The target is a transporter from Clostridiaceae, and the sequence used here may be just one domain of it. Its binding site is a mostly helical surface that mixes aromatic, aliphatic and charged side chains. The binder is an 83-residue helical miniprotein.

Target sequence: MKKSFILEQCRRIEVIHSEESEEAKANNEKWLIVYNEGYKEVINDFKSLLKSTGSNMGIGKNEKQVLKKWLKKVIKQSHSNIAELDKKYNYVNNIEEISEEDKINYNFNFGMDCMAYTLIDILERKLYVNKLK

Starting binder: MKKKDLKVLKKDAEKLIDAFEGKSFFAQQVVNIAFDAVKNKKPDDDLSKLIFKVYIQKLKQIADSLSDPELKKLLEDFIKKLE

Modelled complex:
């Protein structure tokens, strides 16, 4: 798999999320704005890791496993952070009692989680709809 | 979930993903991740159950923000099948 292919997938996703972040601001959807910030953190870190992984010839099986292991670590951390917040608030039953700071932390981690799953799907060449045509 | 019910749920997920095309990539991702969790067997440990409920809650937030009544109903029906 060529690094340029993966970087182009990242660029297309970044364009889509920039557009959706602007729509969220226009519609005053603050949680979606914070979600997009968490999403950006993962994709930026992933691009940095990708640039330091493999060679100009691209990435092979071993490099894919390194990238996937890192993405699974992101998922594990975001799940742990969400579970800590839920322990404090019992989030499923008490959504209205969550402080603004903790809503920010919750949605930021949710964004990281979604981006990590998306990047794994890209690396696994699963059928994934890309918004850029 | 029974194989019959999973087939119906898959069609509903595909219909939702198509309906969100060009409207919300976020919604497409959340629908896909939630369906994949059920497709690969419903979560059975406490952390996995919690995270699944988080995705369900986000689907409900998306539904509450929709102005298109047909898309809203389609998403609400999908959520009921997941729960």

Every structure and binding outcome here comes from computation, not experiment. Each trial makes replacements in the current lead, initially the starting binder, and is judged against it.

## Trial 1: positions 3 and 58

Are p.Lys3Phe and p.Lys58Gln worth making?

Result: Probably not; binding is predicted to fall sharply.

Binder Lys3 has no steady target contact, while Lys58 hydrogen-bonds to target Asn107 and lies against Phe110. The variant has no reliable modelled placement, so its contacts cannot show which replacement is responsible.

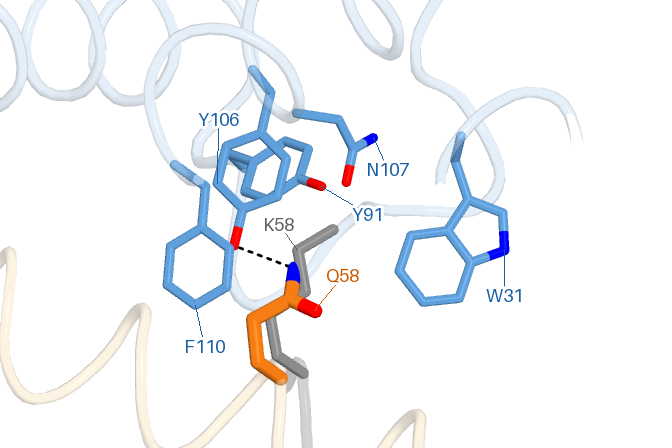
The site of p.Lys58Gln near target Asn107 and Phe110, with the old side chain gray, the new one orange and target residues blue. Here and below, any dashes link polar atoms that lie close in one sampled model; only those that persist from model to model count as bonds in the text.

## Trial 2: positions 20 and 29

Do p.Phe20His and p.Gln29Ala make the association less stable?

Result: Yes, it is predicted to become far less stable.

Alanine cannot supply binder Gln29's hydrogen bond to target Thr118. Binder Phe20 has no regular target partner but might support the fold. With the variant's placement uncertain, either could matter.

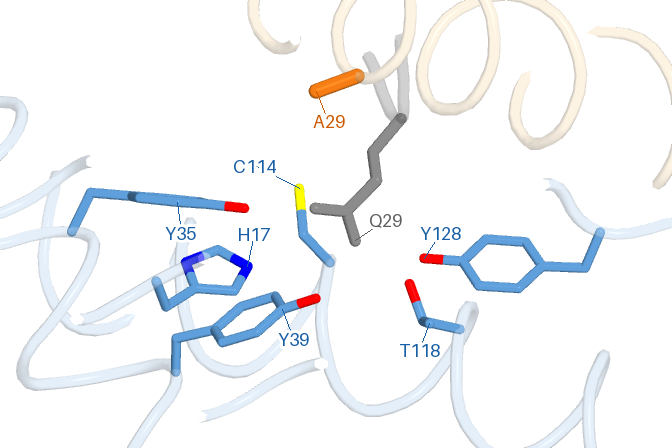
An overlay of p.Gln29Ala on the earlier pose, near target Tyr35, Tyr39 and Thr118.

## Trial 3: positions 25 and 26

Would p.Phe25Asp and p.Phe26Ile make the binder better?

Result: Probably not; it looks much worse.

Binder Phe25 rests on target Ile13, Ile16 and Tyr39, and Phe26 on Trp31, Leu32, Tyr35 and Phe110. Both backbones hydrogen-bond to target Glu20. No convincing complex emerges, perhaps because aspartate brings charge to an oily patch near that glutamate.

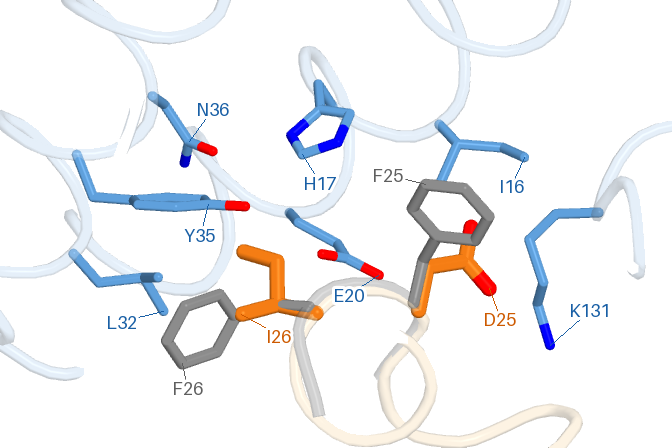
An overlay of p.Phe25Asp and p.Phe26Ile on the earlier pose, near target Ile16, Glu20 and Tyr35.

## Trial 4: positions 33 and 51

Is it worth trying p.Ile33Ser with p.Ile51Met?

Result: Probably not; a large loss of binding is predicted.

Binder Ile33 covers target Cys114 and Tyr117, and Ile51 meets His79 and Ile82. Small, polar serine would plausibly cover less, but the variant docks too uncertainly to confirm this.

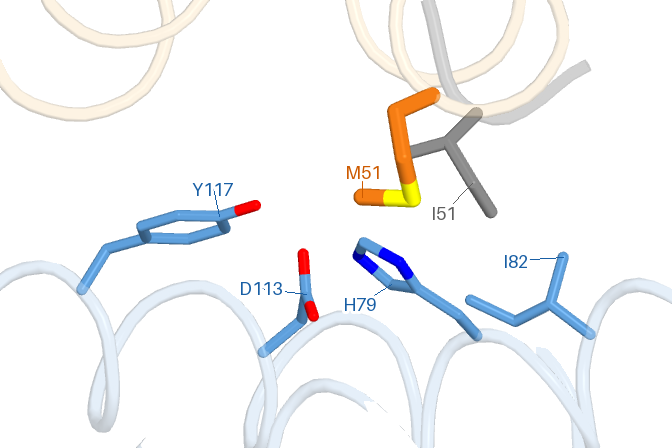
An overlay of p.Ile51Met on the earlier pose, near target His79 and Ile82.

## Trial 5: positions 47 and 51

Do p.Leu47Ile and p.Ile51Met destabilize the complex?

Result: Yes, its predicted stability drops steeply.

Binder Leu47 and Ile51 both lean on target His79 from helix 3. Although both replacements stay hydrophobic, the variant finds no dependable pose. The contacts do not explain why.

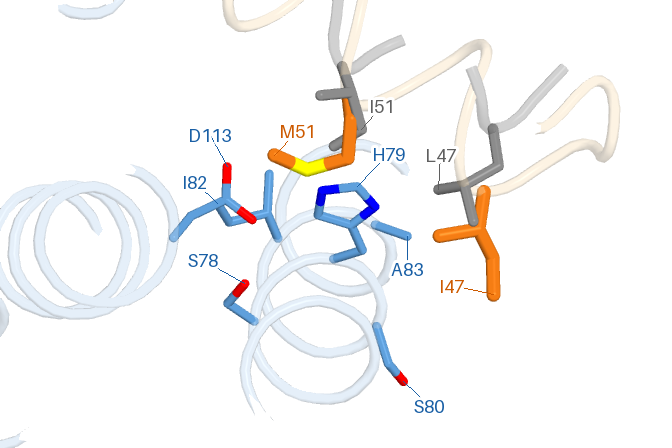
The sites of p.Leu47Ile and p.Ile51Met beside target His79, Ile82 and Ala83.

## Trial 6: positions 25 and 55

Would p.Phe25Leu and p.Tyr55His improve the binder?

Result: Probably not; it looks far worse.

Leucine removes binder Phe25's flat ring from the patch around target Ile16. Histidine shortens binder Tyr55, which hydrogen-bonds to target Asp113 and touches Phe110 and Cys114. Either loss of reach might explain why no credible pose appears.

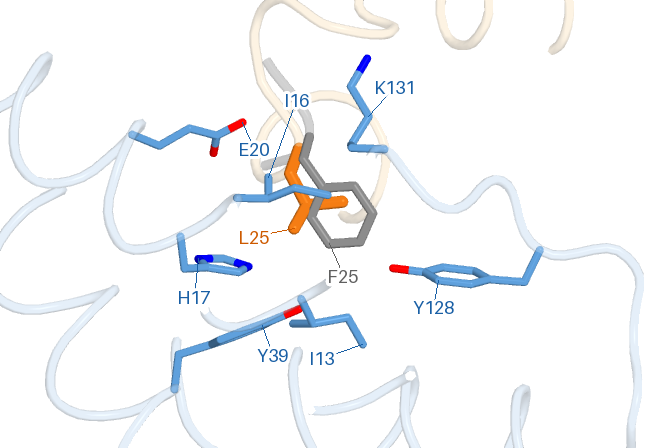
An overlay of p.Phe25Leu on the earlier pose, near target Ile13, Ile16 and Tyr39.

## Trial 7: positions 20 and 51

Are p.Phe20Trp and p.Ile51Glu worth it?

Result: Probably not; binding is predicted to weaken greatly.

Glutamate puts a charge where binder Ile51 meets target His79 and Ile82, and burying charge is usually costly. Tryptophan adds bulk outside the interface. Without a trustworthy pose, their effects remain unresolved.

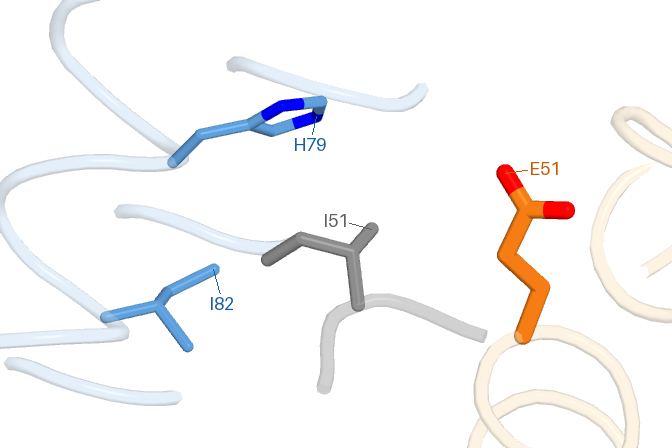
An overlay of p.Ile51Glu on the earlier pose, near target His79 and Ile82.

## Trial 8: positions 29 and 51

Do p.Gln29Leu and p.Ile51Leu make the association less stable?

Result: Yes, much less stable, by prediction.

Leucine at binder position 29 cannot hydrogen-bond to target Thr118, and at 51 it reshapes the side chain facing His79 and Ile82. Placement is again uncertain. The lost bond, shared with trial 2, is a reasonable suspect.

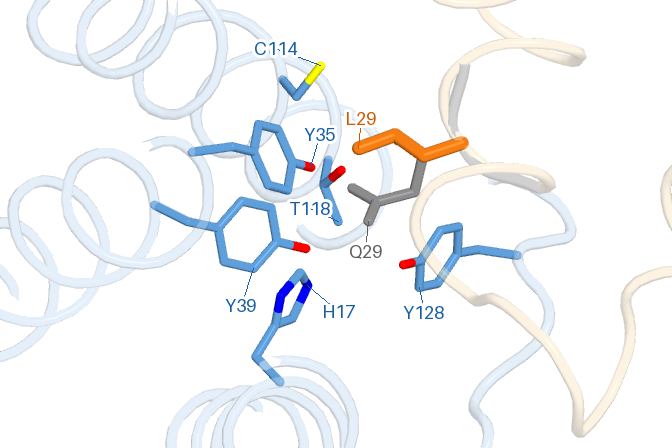
An overlay of p.Gln29Leu on the earlier pose, near target Tyr35, Tyr39 and Thr118.

## Trial 9: positions 33 and 65

Would p.Ile33Met and p.Ser65Lys make the binder better?

Result: Probably, yes; predicted binding improves, and this becomes the current lead.

Binder Met33 keeps isoleucine's contacts with target Cys114 and Tyr117 and also reaches Asp113. Lys65 forms a salt bridge with target Glu29, which serine only grazed. Binder Asp36 gains a hydrogen bond to target Tyr117 and escapes the like charge of Asp121, though Val54 loses target Phe110 and Tyr55 loses Cys114. Both longer side chains may contribute.

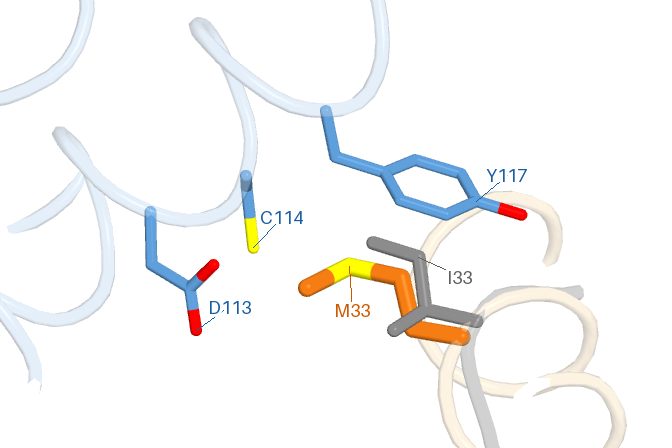
The site of p.Ile33Met beside target Asp113, Cys114 and Tyr117.

## Trial 10: positions 17 and 25

Is p.Ile17Thr with p.Phe25Tyr worthwhile?

Result: Probably not; a steep fall in binding is predicted.

Binder Phe25 now lies on target Ile16, with its backbone bonded to Glu20. Tyrosine's hydroxyl may fit poorly there. Alternatively, threonine could disturb the fold, since binder Ile17 has no steady target contact. The variant's uncertain placement leaves both possibilities open.

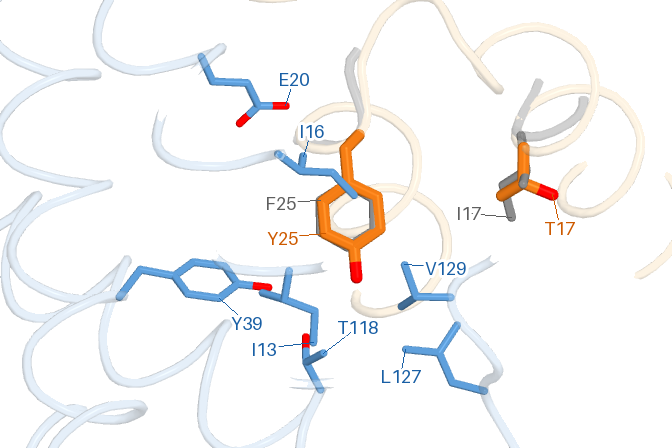
The variant with p.Phe25Tyr and p.Ile17Thr, shown with target Ile13, Ile16, Glu20 and Tyr39.

## Trial 11: positions 47 and 51

In the current lead, do p.Leu47Ile and p.Ile51Met destabilize the complex?

Result: No, it is predicted to become more stable, and both replacements are carried forward.

Binder Ile47 still touches target His79, and Met51 still meets His79 and Ile82. The differences lie nearby: binder Val54 regains target Phe110 and Tyr55 hydrogen-bonds to His79, while Leu50 loses Val92. Helix 3 may be seated better. The same pair fares badly in trial 5, so its effect depends on the surrounding sequence, here including Met33 and Lys65.

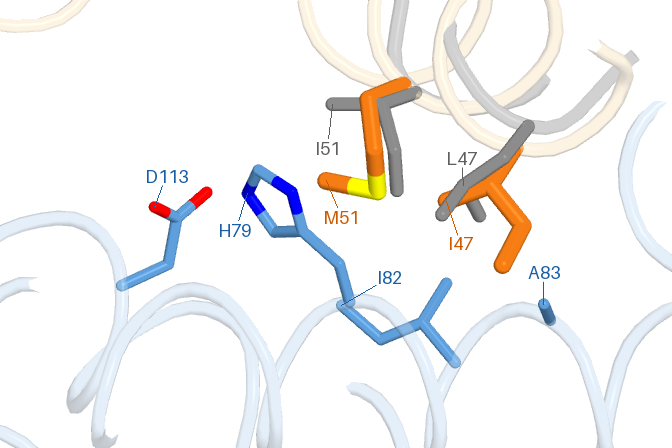
The sites of p.Leu47Ile and p.Ile51Met near target His79, Ile82 and Asp113.

## Trial 12: positions 26 and 30

Would p.Phe26Ala and p.Val30Ile improve the binder?

Result: Probably, yes; modelled binding strengthens, making this the current lead.

Binder Ala26 gives up phenylalanine's contacts with target Trp31, Leu32 and Phe110, keeps Tyr35, and restores a backbone hydrogen bond to Glu20. Ile30 presses on Phe110, which valine only brushed. Binder Phe25, Asn32 and Ile62 engage target Tyr39, Tyr117 and Trp31 respectively, while the Lys65 salt bridge disappears. Redistributing bulk may let helix 2 settle better, though neither replacement is tested alone.

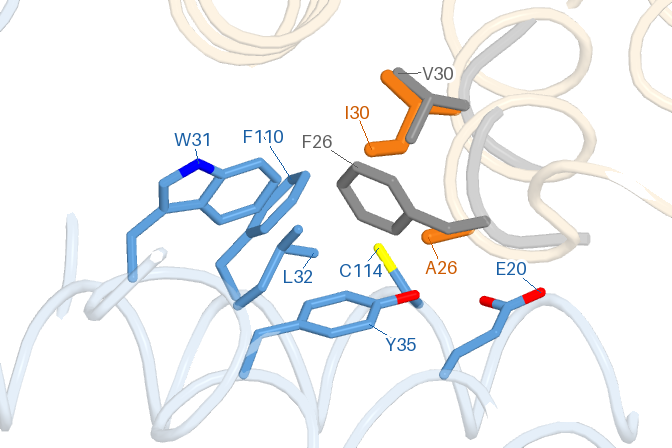
The sites of p.Phe26Ala and p.Val30Ile among target Glu20, Trp31, Tyr35 and Phe110.

## Trial 13: positions 42 and 58

Are p.Lys42Arg and p.Lys58Gly worth making?

Result: Not for binding; little change is expected, and neither is kept.

Binder loop position 42 has no lasting target contact either way. Gly58 loses lysine's hydrogen bond to target Asn107 and most of its contact with Trp31 and Phe110. New packing elsewhere, such as binder Ile30 on target Tyr35, may compensate. Lys58 looks dispensable in this setting.

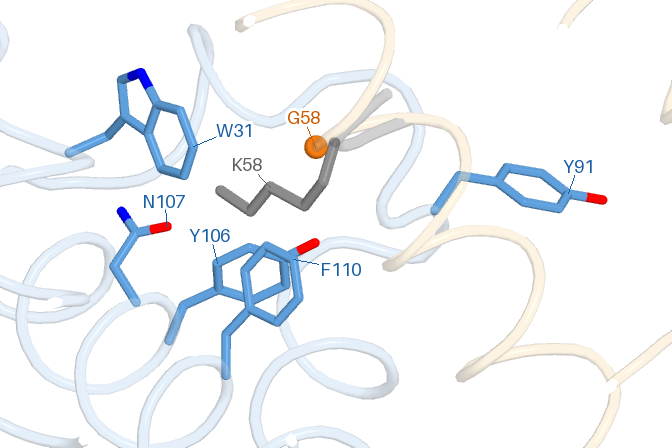
The site of p.Lys58Gly near target Trp31, Asn107 and Phe110.

## Trial 14: positions 29 and 42

Do p.Gln29Asp and p.Lys42Arg make the association less stable?

Result: Yes, a large drop in stability is predicted.

Binder Asp29 bonds to target Tyr35 and Tyr39 instead of Thr118. Arg42 now bonds to target Tyr117, while binder Asn32 and Asp36 lose their bonds to it, and Asp36 again nears the negative Asp121. Since Arg42 is tolerated in trial 13, the shorter, charged Asp29 is the likelier cause.

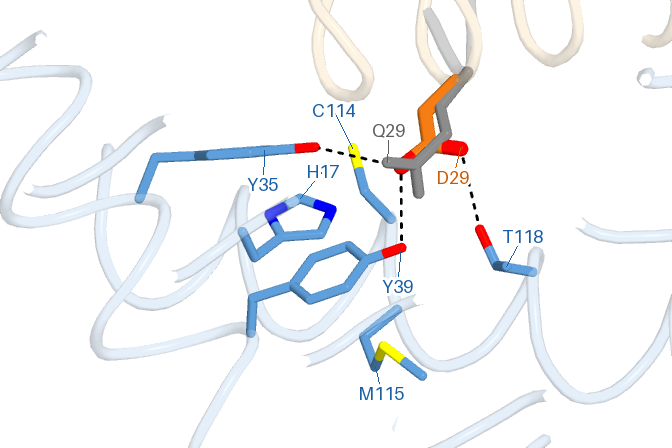
The site of p.Gln29Asp near target Tyr35, Tyr39 and Thr118.

## Trial 15: positions 11 and 69

Would p.Lys11Glu and p.Pro69Lys make the binder better?

Result: Probably not; it looks unchanged, so the current lead stays.

These binder positions, in helices 1 and 4, make no steady target contact before or after. That probably explains why even a charge reversal matters so little.

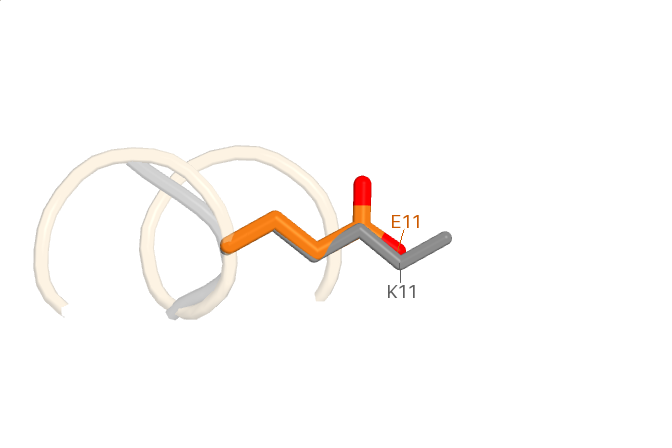
The site of p.Lys11Glu, with no target residue close enough to draw.

## Trial 16: positions 53 and 65

Is it worth trying p.Lys53Ile with p.Lys65His?

Result: Not for binding; no real change is expected, and both are set aside.

Binder Ile53 touches target Val92 just as lysine does, suggesting that either carbon chain suffices. His65 rests against target Glu29, which Lys65 now only skims, without evident benefit.

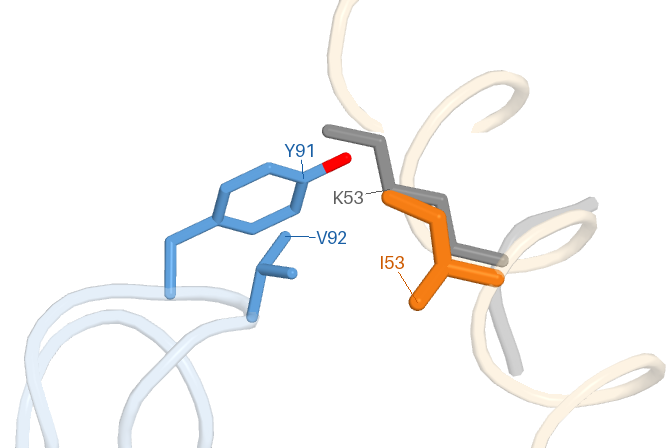
The site of p.Lys53Ile beside target Tyr91 and Val92.

## What this target favors

The best design comes from trial 12 and carries p.Phe26Ala, p.Val30Ile, p.Ile33Met, p.Leu47Ile, p.Ile51Met and p.Ser65Lys. It is predicted to bind far better than the starting binder, with a confidently modelled interface.

Final binder: MKKKDLKVLKKDAEKLIDAFEGKSFAAQQIVNMAFDAVKNKKPDDDISKLMFKVYIQKLKQIADKLSDPELKKLLEDFIKKLE

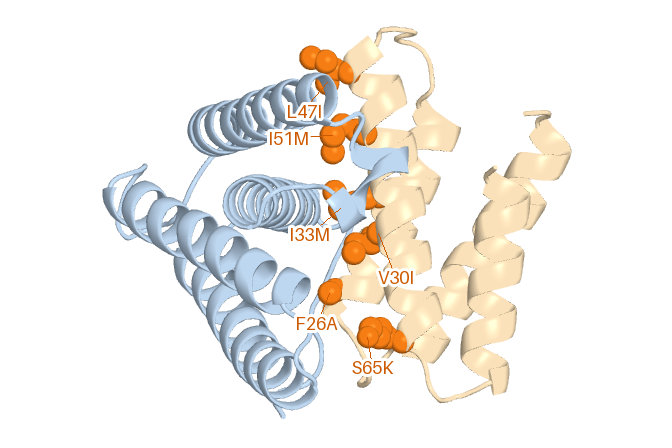
The final complex, with the target pale blue, the binder pale orange and side chains that differ from the start as orange spheres.

Binder helices 2 and 3 carry the interface. On helix 2, the predictions favor Phe25 against target Ile13, Ile16 and Tyr39, and Gln29 bonded to Thr118. They also favor small Ala26 paired with Ile30 on target Phe110, hydrophobic Met33 across Cys114 and Tyr117, and polar Asn32 and Asp36 bonded to Tyr117.

On helix 3, they favor hydrophobic residues at 47, 50, 51 and 54 along target His79, Ile82, Ala83 and Tyr106, with Tyr55 bonding to His79 and Asp113. Ile47 with Met51 helps only once Met33 and Lys65 are present. Binder positions 11, 53, 58, 65 and 69 look more forgiving in the final design.

Because every trial pairs replacements, single-position lessons remain inferences. With that caution, the predictions favor leaving binder Phe25 and Gln29 intact, avoiding serine at 33 and glutamate at 51, and keeping Asp36 clear of target Asp121.